Client: The target is the ribonuclease P protein component from a Chloroflexota bacterium.

Target sequence: MKRRYRLRKRRDFERLYREGQAYVHPLVVLRVAPNDVGHPRIGITVSRAVGKAVHRNKVKRRLREIMRLRLNQLAPGYDYWLIARPPSAAVSYWALDDAVTSLLQRAGLLYPTFTHEDGHEQHEARA

Starting minibinder sequence: MSLRERFLRAARNGDKFEAYEALDEFVIVSGDRDEILRAARSIPDPELRREFIKVARELLEEHQ

Modelled complex:
């Protein structure tokens, strides 16, 4: 994921905690807040309770990939902080992706994508 | 509620999962070693206190 899309500054995480909206899933917490930079910025933390560094790094890489693949679907002008919870280390990539998708949908910050027979989203609005 | 208060409430209630989550966020948001260690040292239960002092030191090293 390109550097411009990464949350890195402590003050940005503090603002997300203080002012942001939180959405909770058993696998992941999402905190979001508007930003002034006009594009998504993503921070990823994996809870120490997940376990050893190798397991935490695997979950972190998966969450980075999930968010990287969705960059063009994320509402611009928001900061996104994902905090992985202990059960996230024991699930498939797709279960983790479903959790993140659910959180983004609940936040109203995920744009739909085009649908094909093999697509990721079945679209019923074509009735 | 501050991350210090969230962490301490979880630890006092024996909710280790929530205490770990709050501590992870506390380290990232604050990064103030003295503030974080003082909070962990104030946990009443000696076993949890020892555990969270150790975890807090490890997290502070990871994020320095």

Consultant: The structures and binding outcomes here are all model predictions, so experiments could tell a different story.

Client: What happens when binder Val29 is changed to Gln? The valine, in the second helix, rests against target Phe13, Glu14 and Trp81.

Consultant: The variant is predicted to bind worse than the starting design, which remains the current lead. No reliable bound arrangement emerges. A polar amide probably suits those aromatic rings less well than a compact hydrocarbon does.

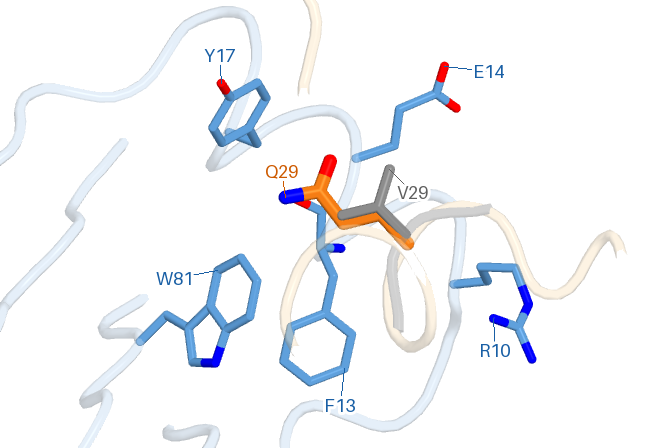
Binder Val29 to Gln is overlaid on the earlier pose near target Phe13, Glu14 and Trp81, with the old side chain gray, the new one orange and target residues blue. Dashes in these pictures mark polar contacts in a single prediction; the discussion ignores those that don't recur across predictions.

Client: How about Phe7 to Leu, Glu25 to Met and Ile28 to Val together? Binder Phe7 has no consistent target contact. Glu25 pairs with target Arg31 and lies against Trp81, while Ile28 touches target Phe13, Thr45 and Trp81 and hydrogen-bonds through its backbone to Arg10.

Consultant: The modelled interaction gets much stronger, and this becomes the current lead. Met25 trades the salt bridge for packing on target Tyr17 and Trp81. Val28 keeps its predecessor's partners except target Thr45, Leu7 still makes no lasting contact, and binder Glu18 gains a salt bridge to target Arg85. Flexible, nonpolar methionine plausibly suits the aromatic patch, but the credit belongs to the three edits jointly.

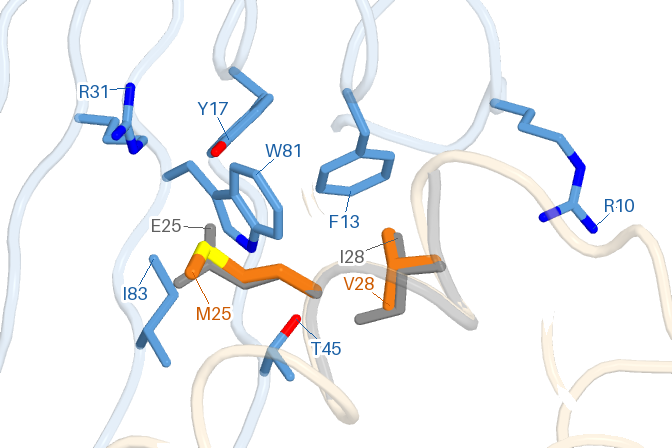
Binder Glu25 to Met and Ile28 to Val are shown with target Phe13, Tyr17, Arg31, Thr45 and Trp81.

Client: What of Phe17 to Tyr, Val27 to Leu and Glu62 to Met? Binder Phe17 sits on target Ala49 and Pro86, Val27's backbone bonds to target Arg10, and Glu62, in the fourth helix, pairs with target Arg48 and Arg56.

Consultant: This variant comes out far behind in the prediction. Binder Tyr17 shifts to target Pro86 and Pro87, Leu27 only grazes target Arg48, and Met62 lies against that arginine with no charge to offer. Other contacts rearrange, and binder Glu18 loses its salt bridge. Lost charge pairing may contribute, though no edit is isolated.

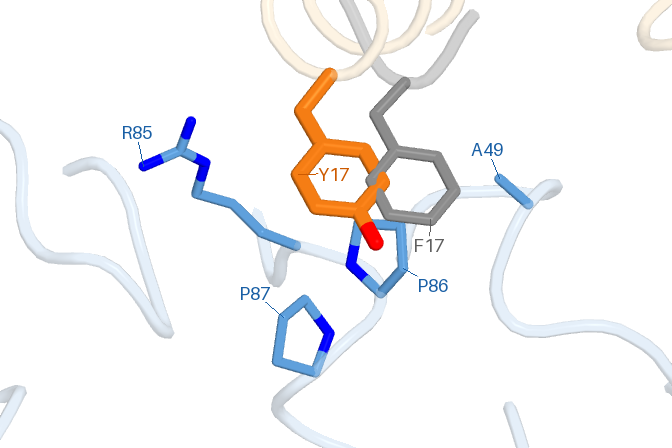
Binder Phe17 to Tyr is shown with target Ala49, Pro86 and Pro87.

Client: Suppose we combine Leu3 to Tyr, Phe17 to Lys and Glu58 to Asn. Binder Leu3 rests on target Tyr17, Phe17 on target Ala49 and Pro86, and Glu58 forms a salt bridge with target Arg48.

Consultant: Predicted binding is much weaker, with no dependable placement on the target. Adding a positive charge while removing a negative one may be costly against so many arginines, although the bulkier Tyr3 could also matter.

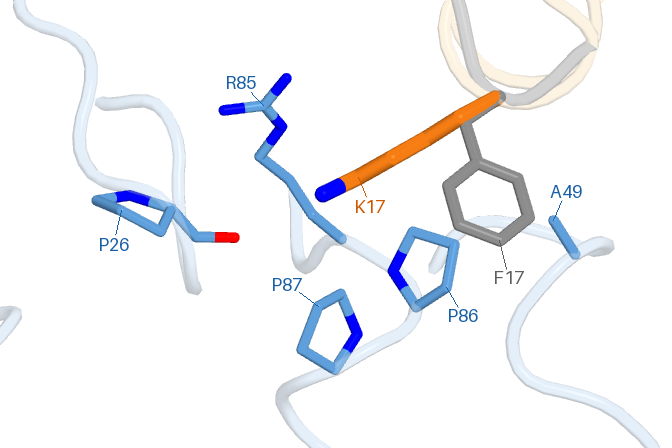
Binder Phe17 to Lys is overlaid on the earlier pose near target Ala49, Arg85 and Pro86.

Client: Binder Tyr20 lies against target Arg48 and Ala49. What does Tyr20 to Leu do?

Consultant: It is predicted to weaken binding. Leu20 keeps only target Ala49, while binder Asp24 picks up packing on target Arg48. Branched leucine may be a poor substitute for a flat ring here.

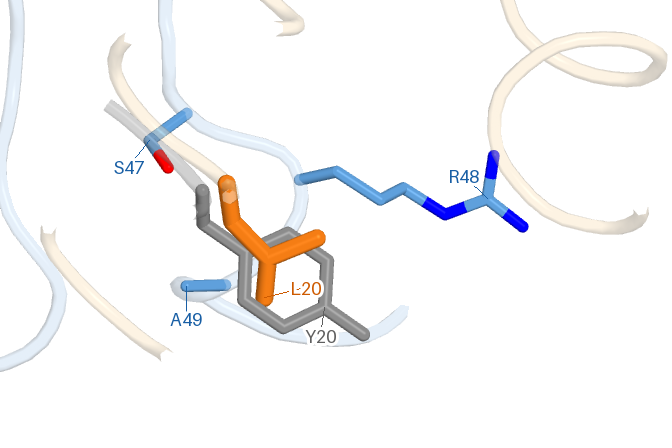
Binder Tyr20 to Leu is shown with target Ser47, Arg48 and Ala49.

Client: And Arg6 to Lys? This arginine in the binder's first helix sits near a like charge, target Arg31.

Consultant: The variant is predicted to bind more weakly. Lys6 packs against target Tyr17 and no longer crowds Arg31, which looks favorable, so the contacts don't explain the result.

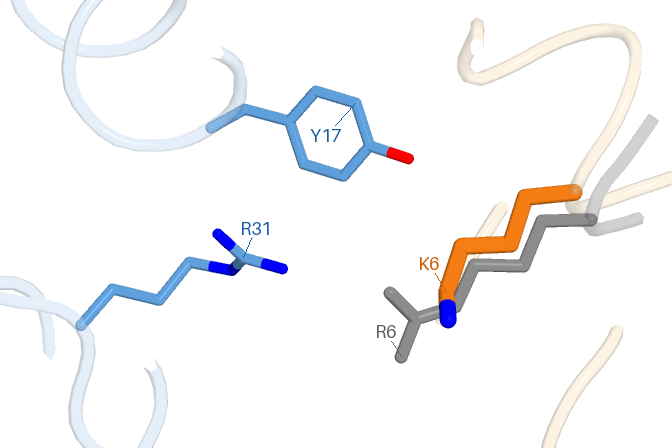
Binder Arg6 to Lys is shown with target Tyr17 and Arg31.

Client: What about Arg6 to Ile, which removes that charge near target Arg31 altogether?

Consultant: The modelled interaction gets much weaker, and the binder's position becomes uncertain. Any relief from repulsion seems to be outweighed by something else the arginine provides.

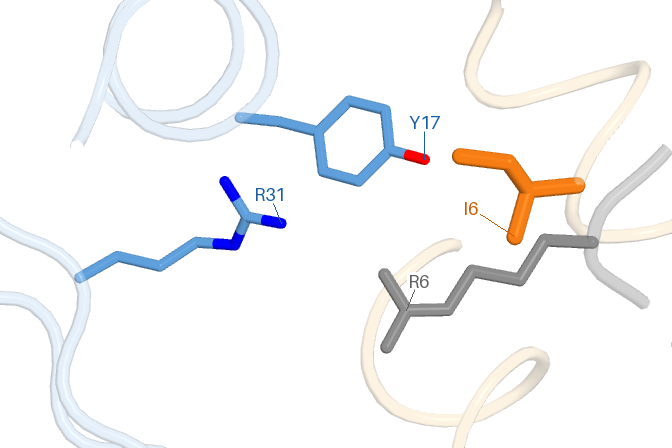
Binder Arg6 to Ile is overlaid on the earlier pose near target Tyr17 and Arg31.

Client: How does Tyr20 to His fare, at the binder position covering target Arg48 and Ala49?

Consultant: Predicted binding is about the same, and the current lead keeps Tyr20. Like leucine, His20 retains only target Ala49, so losing the Arg48 contact cannot by itself explain leucine's decline. A flat, partly polar ring may be what counts.

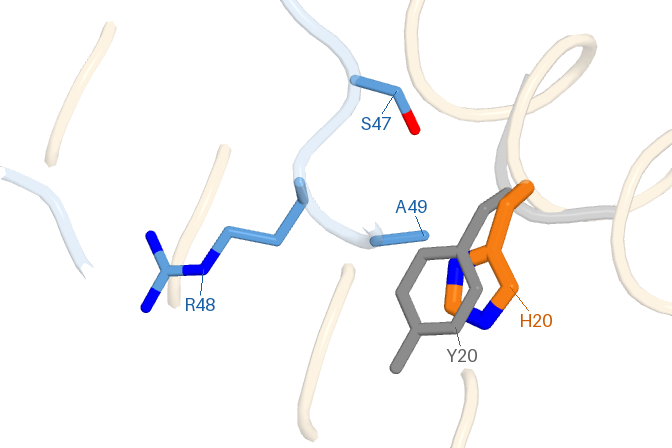
Binder Tyr20 to His is shown with target Ser47, Arg48 and Ala49.

Client: Consider Val28 to Ile, Val29 to Arg and His63 to Gln. Both binder valines touch target Phe13 and Trp81, Val28 also bonds to target Arg10, and Val29 meets target Glu14. His63 just brushes target Arg10.

Consultant: That set is predicted to bind far worse, and no trustworthy complex emerges. Arg29 is a plausible culprit, since polar glutamine also fared poorly there, but the other edits may share the blame.

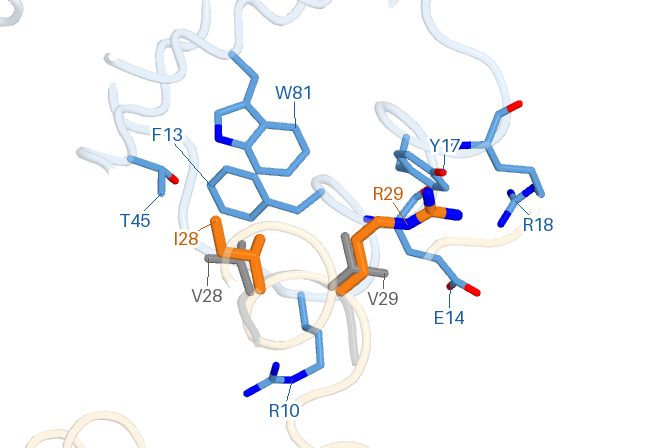
Binder Val28 to Ile and Val29 to Arg are overlaid on the earlier pose near target Arg10, Phe13, Glu14 and Trp81.

Client: Binder Glu18 forms a salt bridge with target Arg85. What follows from Glu18 to Asp?

Consultant: The prediction is essentially unchanged, and Glu18 stays. The shorter Asp18 hardly reaches target Arg85, suggesting that this particular bridge adds little.

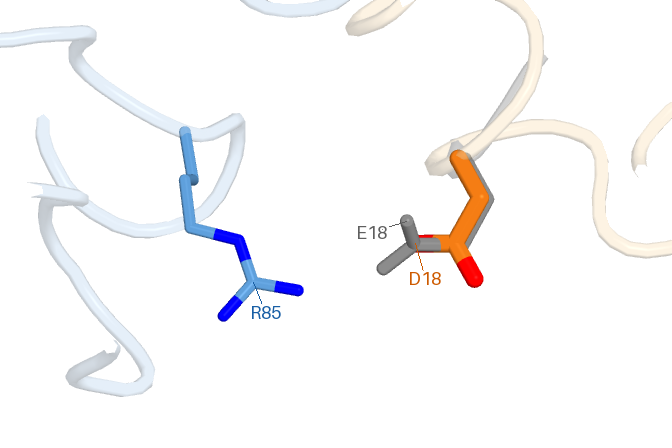
Binder Glu18 to Asp is shown with target Arg85.

Client: What does Arg6 to Ala do, putting a small side chain where the binder's arginine neighbors target Arg31?

Consultant: It comes out far behind in the prediction, without a convincing bound pose. Lysine, isoleucine and alanine all trail arginine, which may help hold the binder's own helices in place, though its target contacts cannot show that.

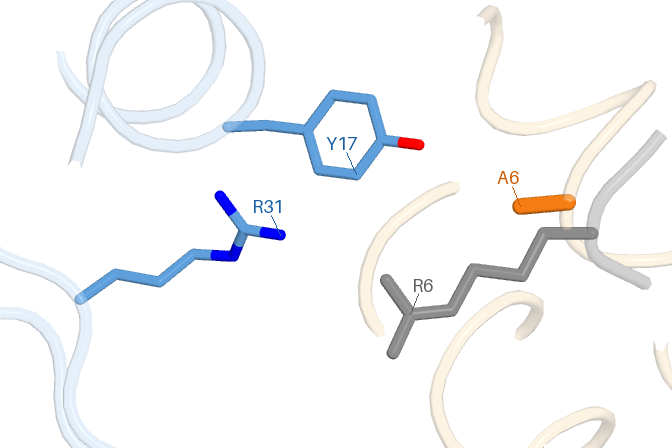
Binder Arg6 to Ala is shown with target Tyr17 and Arg31.

Client: Take Glu21 to Asp, Leu59 to Asp and Glu62 to Tyr. Binder Glu21 pairs with target Arg85, Leu59 lightly touches target Arg48, and Glu62 pairs with target Arg48 and Arg56.

Consultant: Together they are predicted to weaken binding greatly. Neither aspartate holds a target contact, binder Glu18 loses its bridge, and Tyr62 lands on target Arg8 and Phe13. The binder appears to sit differently, perhaps because its charge pairs are disrupted or because Asp59 unsettles its helix packing.

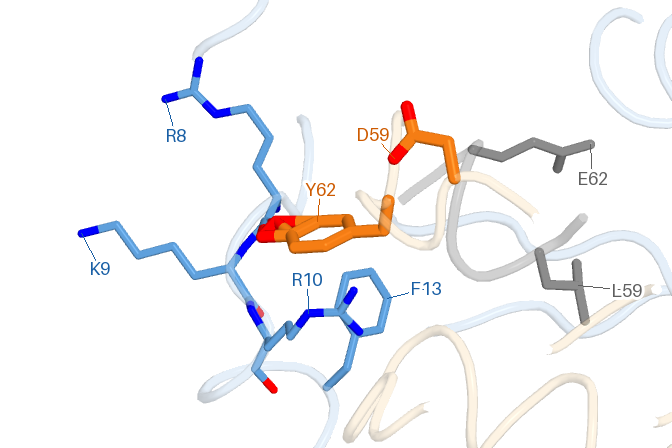
Binder Leu59 to Asp and Glu62 to Tyr are shown near target Arg8, Arg10 and Phe13, with the old binder overlaid on the new pose.

Client: What about Glu21 to Lys alone, at the binder glutamate that pairs with target Arg85?

Consultant: The modelled interaction weakens sharply, leaving no reliable pose. Reversing the charge probably turns attraction to that arginine into repulsion.

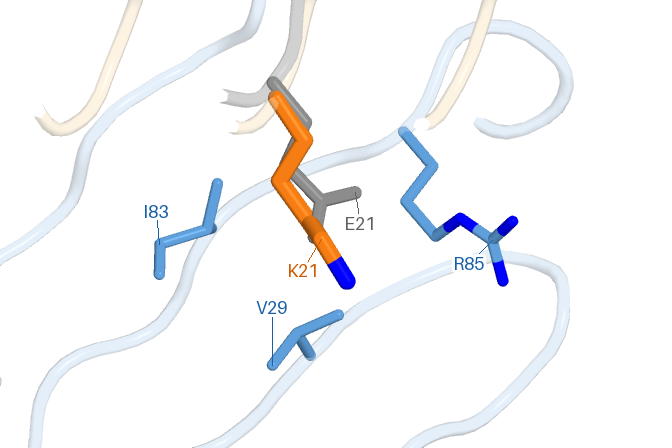
Binder Glu21 to Lys is shown with target Val29, Ile83 and Arg85.

Client: And Leu3 to Asn, Glu21 to Phe and Asp24 to Tyr? Binder Leu3 touches target Tyr17, and Glu21 pairs with target Arg85. Asp24 nestles against target Ser47, hydrogen-bonding to it and to the backbone of Arg48.

Consultant: This variant is predicted to bind much more weakly, and its placement is unresolved. Large rings may crowd the surface where the acids sat, while Asn3 offers less nonpolar area. Those effects cannot be separated.

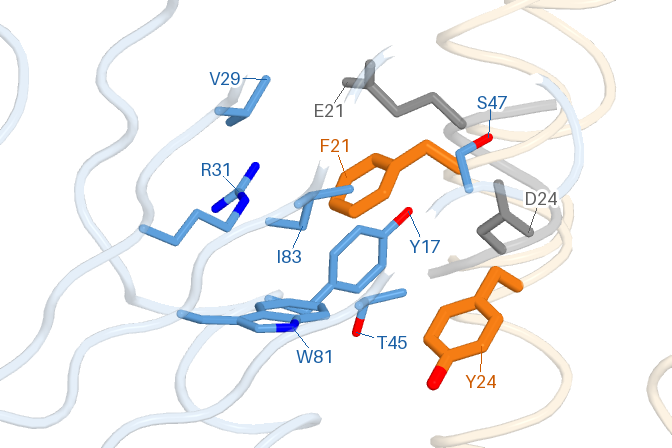
Binder Glu21 to Phe and Asp24 to Tyr are shown with target Thr45, Ser47, Trp81 and Ile83.

Client: What happens with Phe17 to Asp, where the binder's ring rests on target Ala49 and Pro86?

Consultant: It comes out ahead in the prediction and becomes the current lead. Asp17 keeps only target Pro86, and binder Glu18 loses its bridge to target Arg85, so direct contacts don't account for the gain. Extra negative charge may suit this broadly positive target.

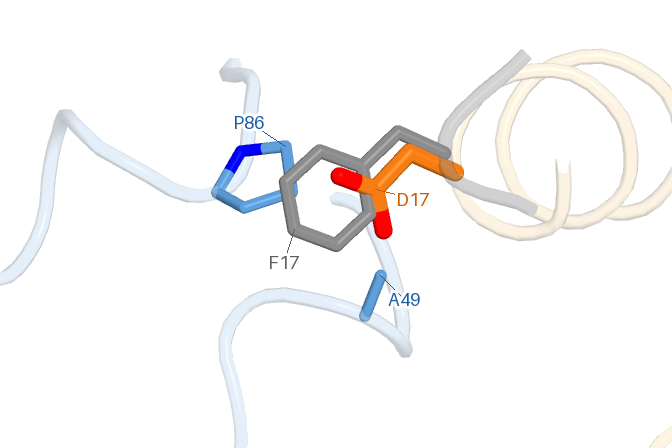
Binder Phe17 to Asp is shown with target Ala49 and Pro86.

Client: Binder Ser2, in the opening loop, only skims target Tyr17. How does Ser2 to Gln do?

Consultant: It is predicted to bind far worse, although Gln2 skims the same residue. The explanation may lie within the binder: serine often caps the start of a helix, which glutamine does poorly.

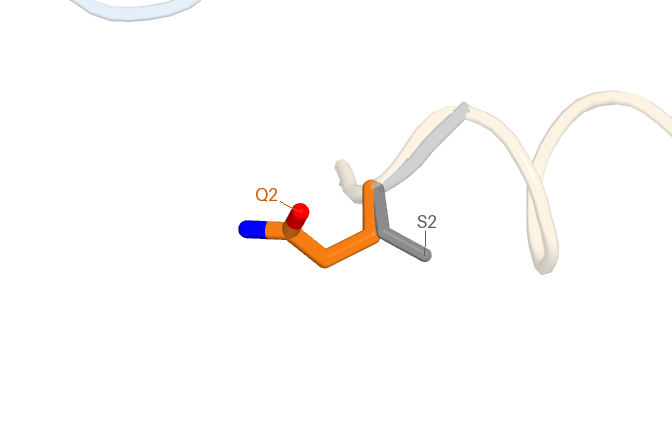
Binder Ser2 to Gln is shown, with no target residue close enough to be drawn.

Client: What of Asp24 to Thr? The binder's aspartate packs against target Ser47 and hydrogen-bonds to it and to the backbone of Arg48.

Consultant: The variant is predicted to bind more tightly and takes over as the current lead. Thr24 gives up the hydrogen bond to target Ser47 but keeps the packing and the bond to Arg48's backbone. A small neutral side chain may be easier to shield from water here than a carboxylate.

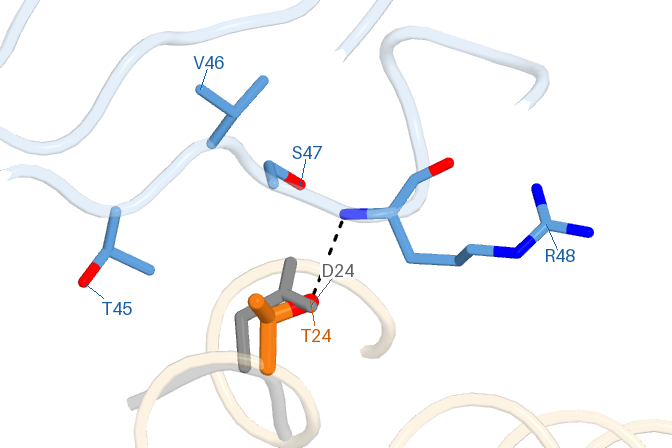
Binder Asp24 to Thr is shown with target Thr45, Ser47 and Arg48.

Client: How about Arg6 to Phe, Tyr20 to Leu and Leu59 to Ala? Binder Arg6 is near target Arg31, Tyr20 covers target Arg48 and Ala49, and Leu59 now packs on target Arg48.

Consultant: The modelled interaction gets weaker. Phe6 grazes target Tyr17, Leu20 keeps only target Ala49, and Ala59 still meets target Arg48. Binder Thr24 and Glu62 gain contacts with that arginine, while Glu21 leaves target Ile83. The decline fits the earlier results for Leu20 and for replacing Arg6, though the shares are unknown.

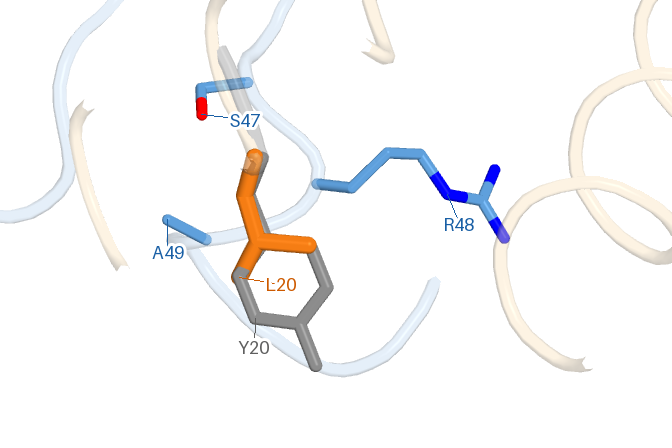
Binder Tyr20 to Leu is shown with target Ser47, Arg48 and Ala49.

Client: And Thr24 to Asp, Met25 to Leu and Ser30 to Thr? Binder Thr24 engages target Ser47 and Arg48's backbone, Met25 spans target Tyr17, Trp81 and Ile83, and Ser30's backbone bonds to target Arg10.

Consultant: Predicted binding is much weaker, so the edits are dropped. Asp24 regains its hydrogen bond to target Ser47, but Leu25 loses target Tyr17, which binder Val29 now touches. Thr30 scarcely meets target Arg10, and binder Leu59 leaves target Arg48. Undoing the favorable Thr24 probably contributes, and leucine may lack methionine's reach.

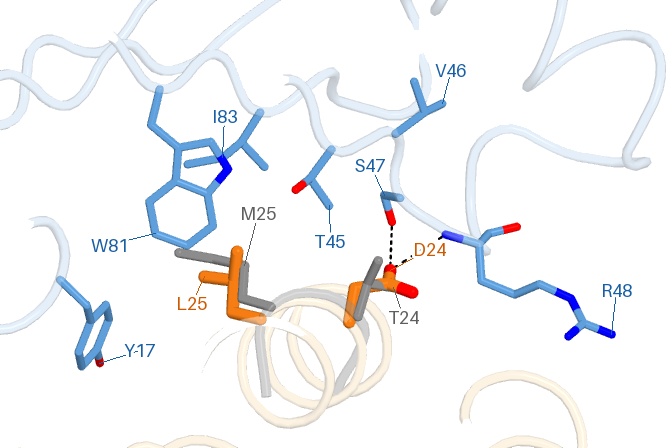
Binder Thr24 to Asp and Met25 to Leu are shown with target Tyr17, Ser47, Arg48, Trp81 and Ile83.

Client: Which design is best overall?

Consultant: The one carrying Phe7 to Leu, Phe17 to Asp, Asp24 to Thr, Glu25 to Met and Ile28 to Val. It is predicted to bind far better than the start, with a confidently modelled interface.

Final sequence: MSLRERLLRAARNGDKDEAYEALTMFVVVSGDRDEILRAARSIPDPELRREFIKVARELLEEHQ

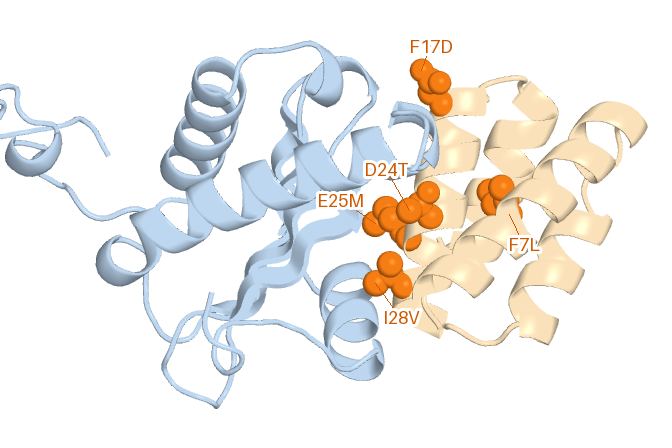
The whole final complex shows the target in pale blue and the binder in pale orange, with side chains that differ from the start as orange spheres.

Client: What does this target want from a binder?

Consultant: The predictions favor nonpolar side chains of modest size on the patch formed by target Phe13, Tyr17, Trp81 and Ile83. Binder Met25, Val28 and Val29 supply them from the second helix, with Leu3 also on target Tyr17. Backbone hydrogen bonds from binder Met1 to target Tyr17 and from Ser30 to target Arg10 border this patch.

Around target Ser47, Arg48 and Ala49, they favor small, neutral threonine at binder position 24 and a flat ring, tyrosine or histidine, at 20. Binder Val55 and Leu59 pack against target Arg48, while Glu58 and Glu62 pair with target Arg48 and Arg56. Acids are also favored at binder positions 17 and 21, although in the final model they pack on target Pro86 and Ile83 without salt bridges.

The predictions argue against polar residues at binder position 29, leucine at 20 and positive charge at 21. They also favor keeping binder Ser2 and Arg6, whose replacement is costly even though their target contacts look unimportant or unfavorable.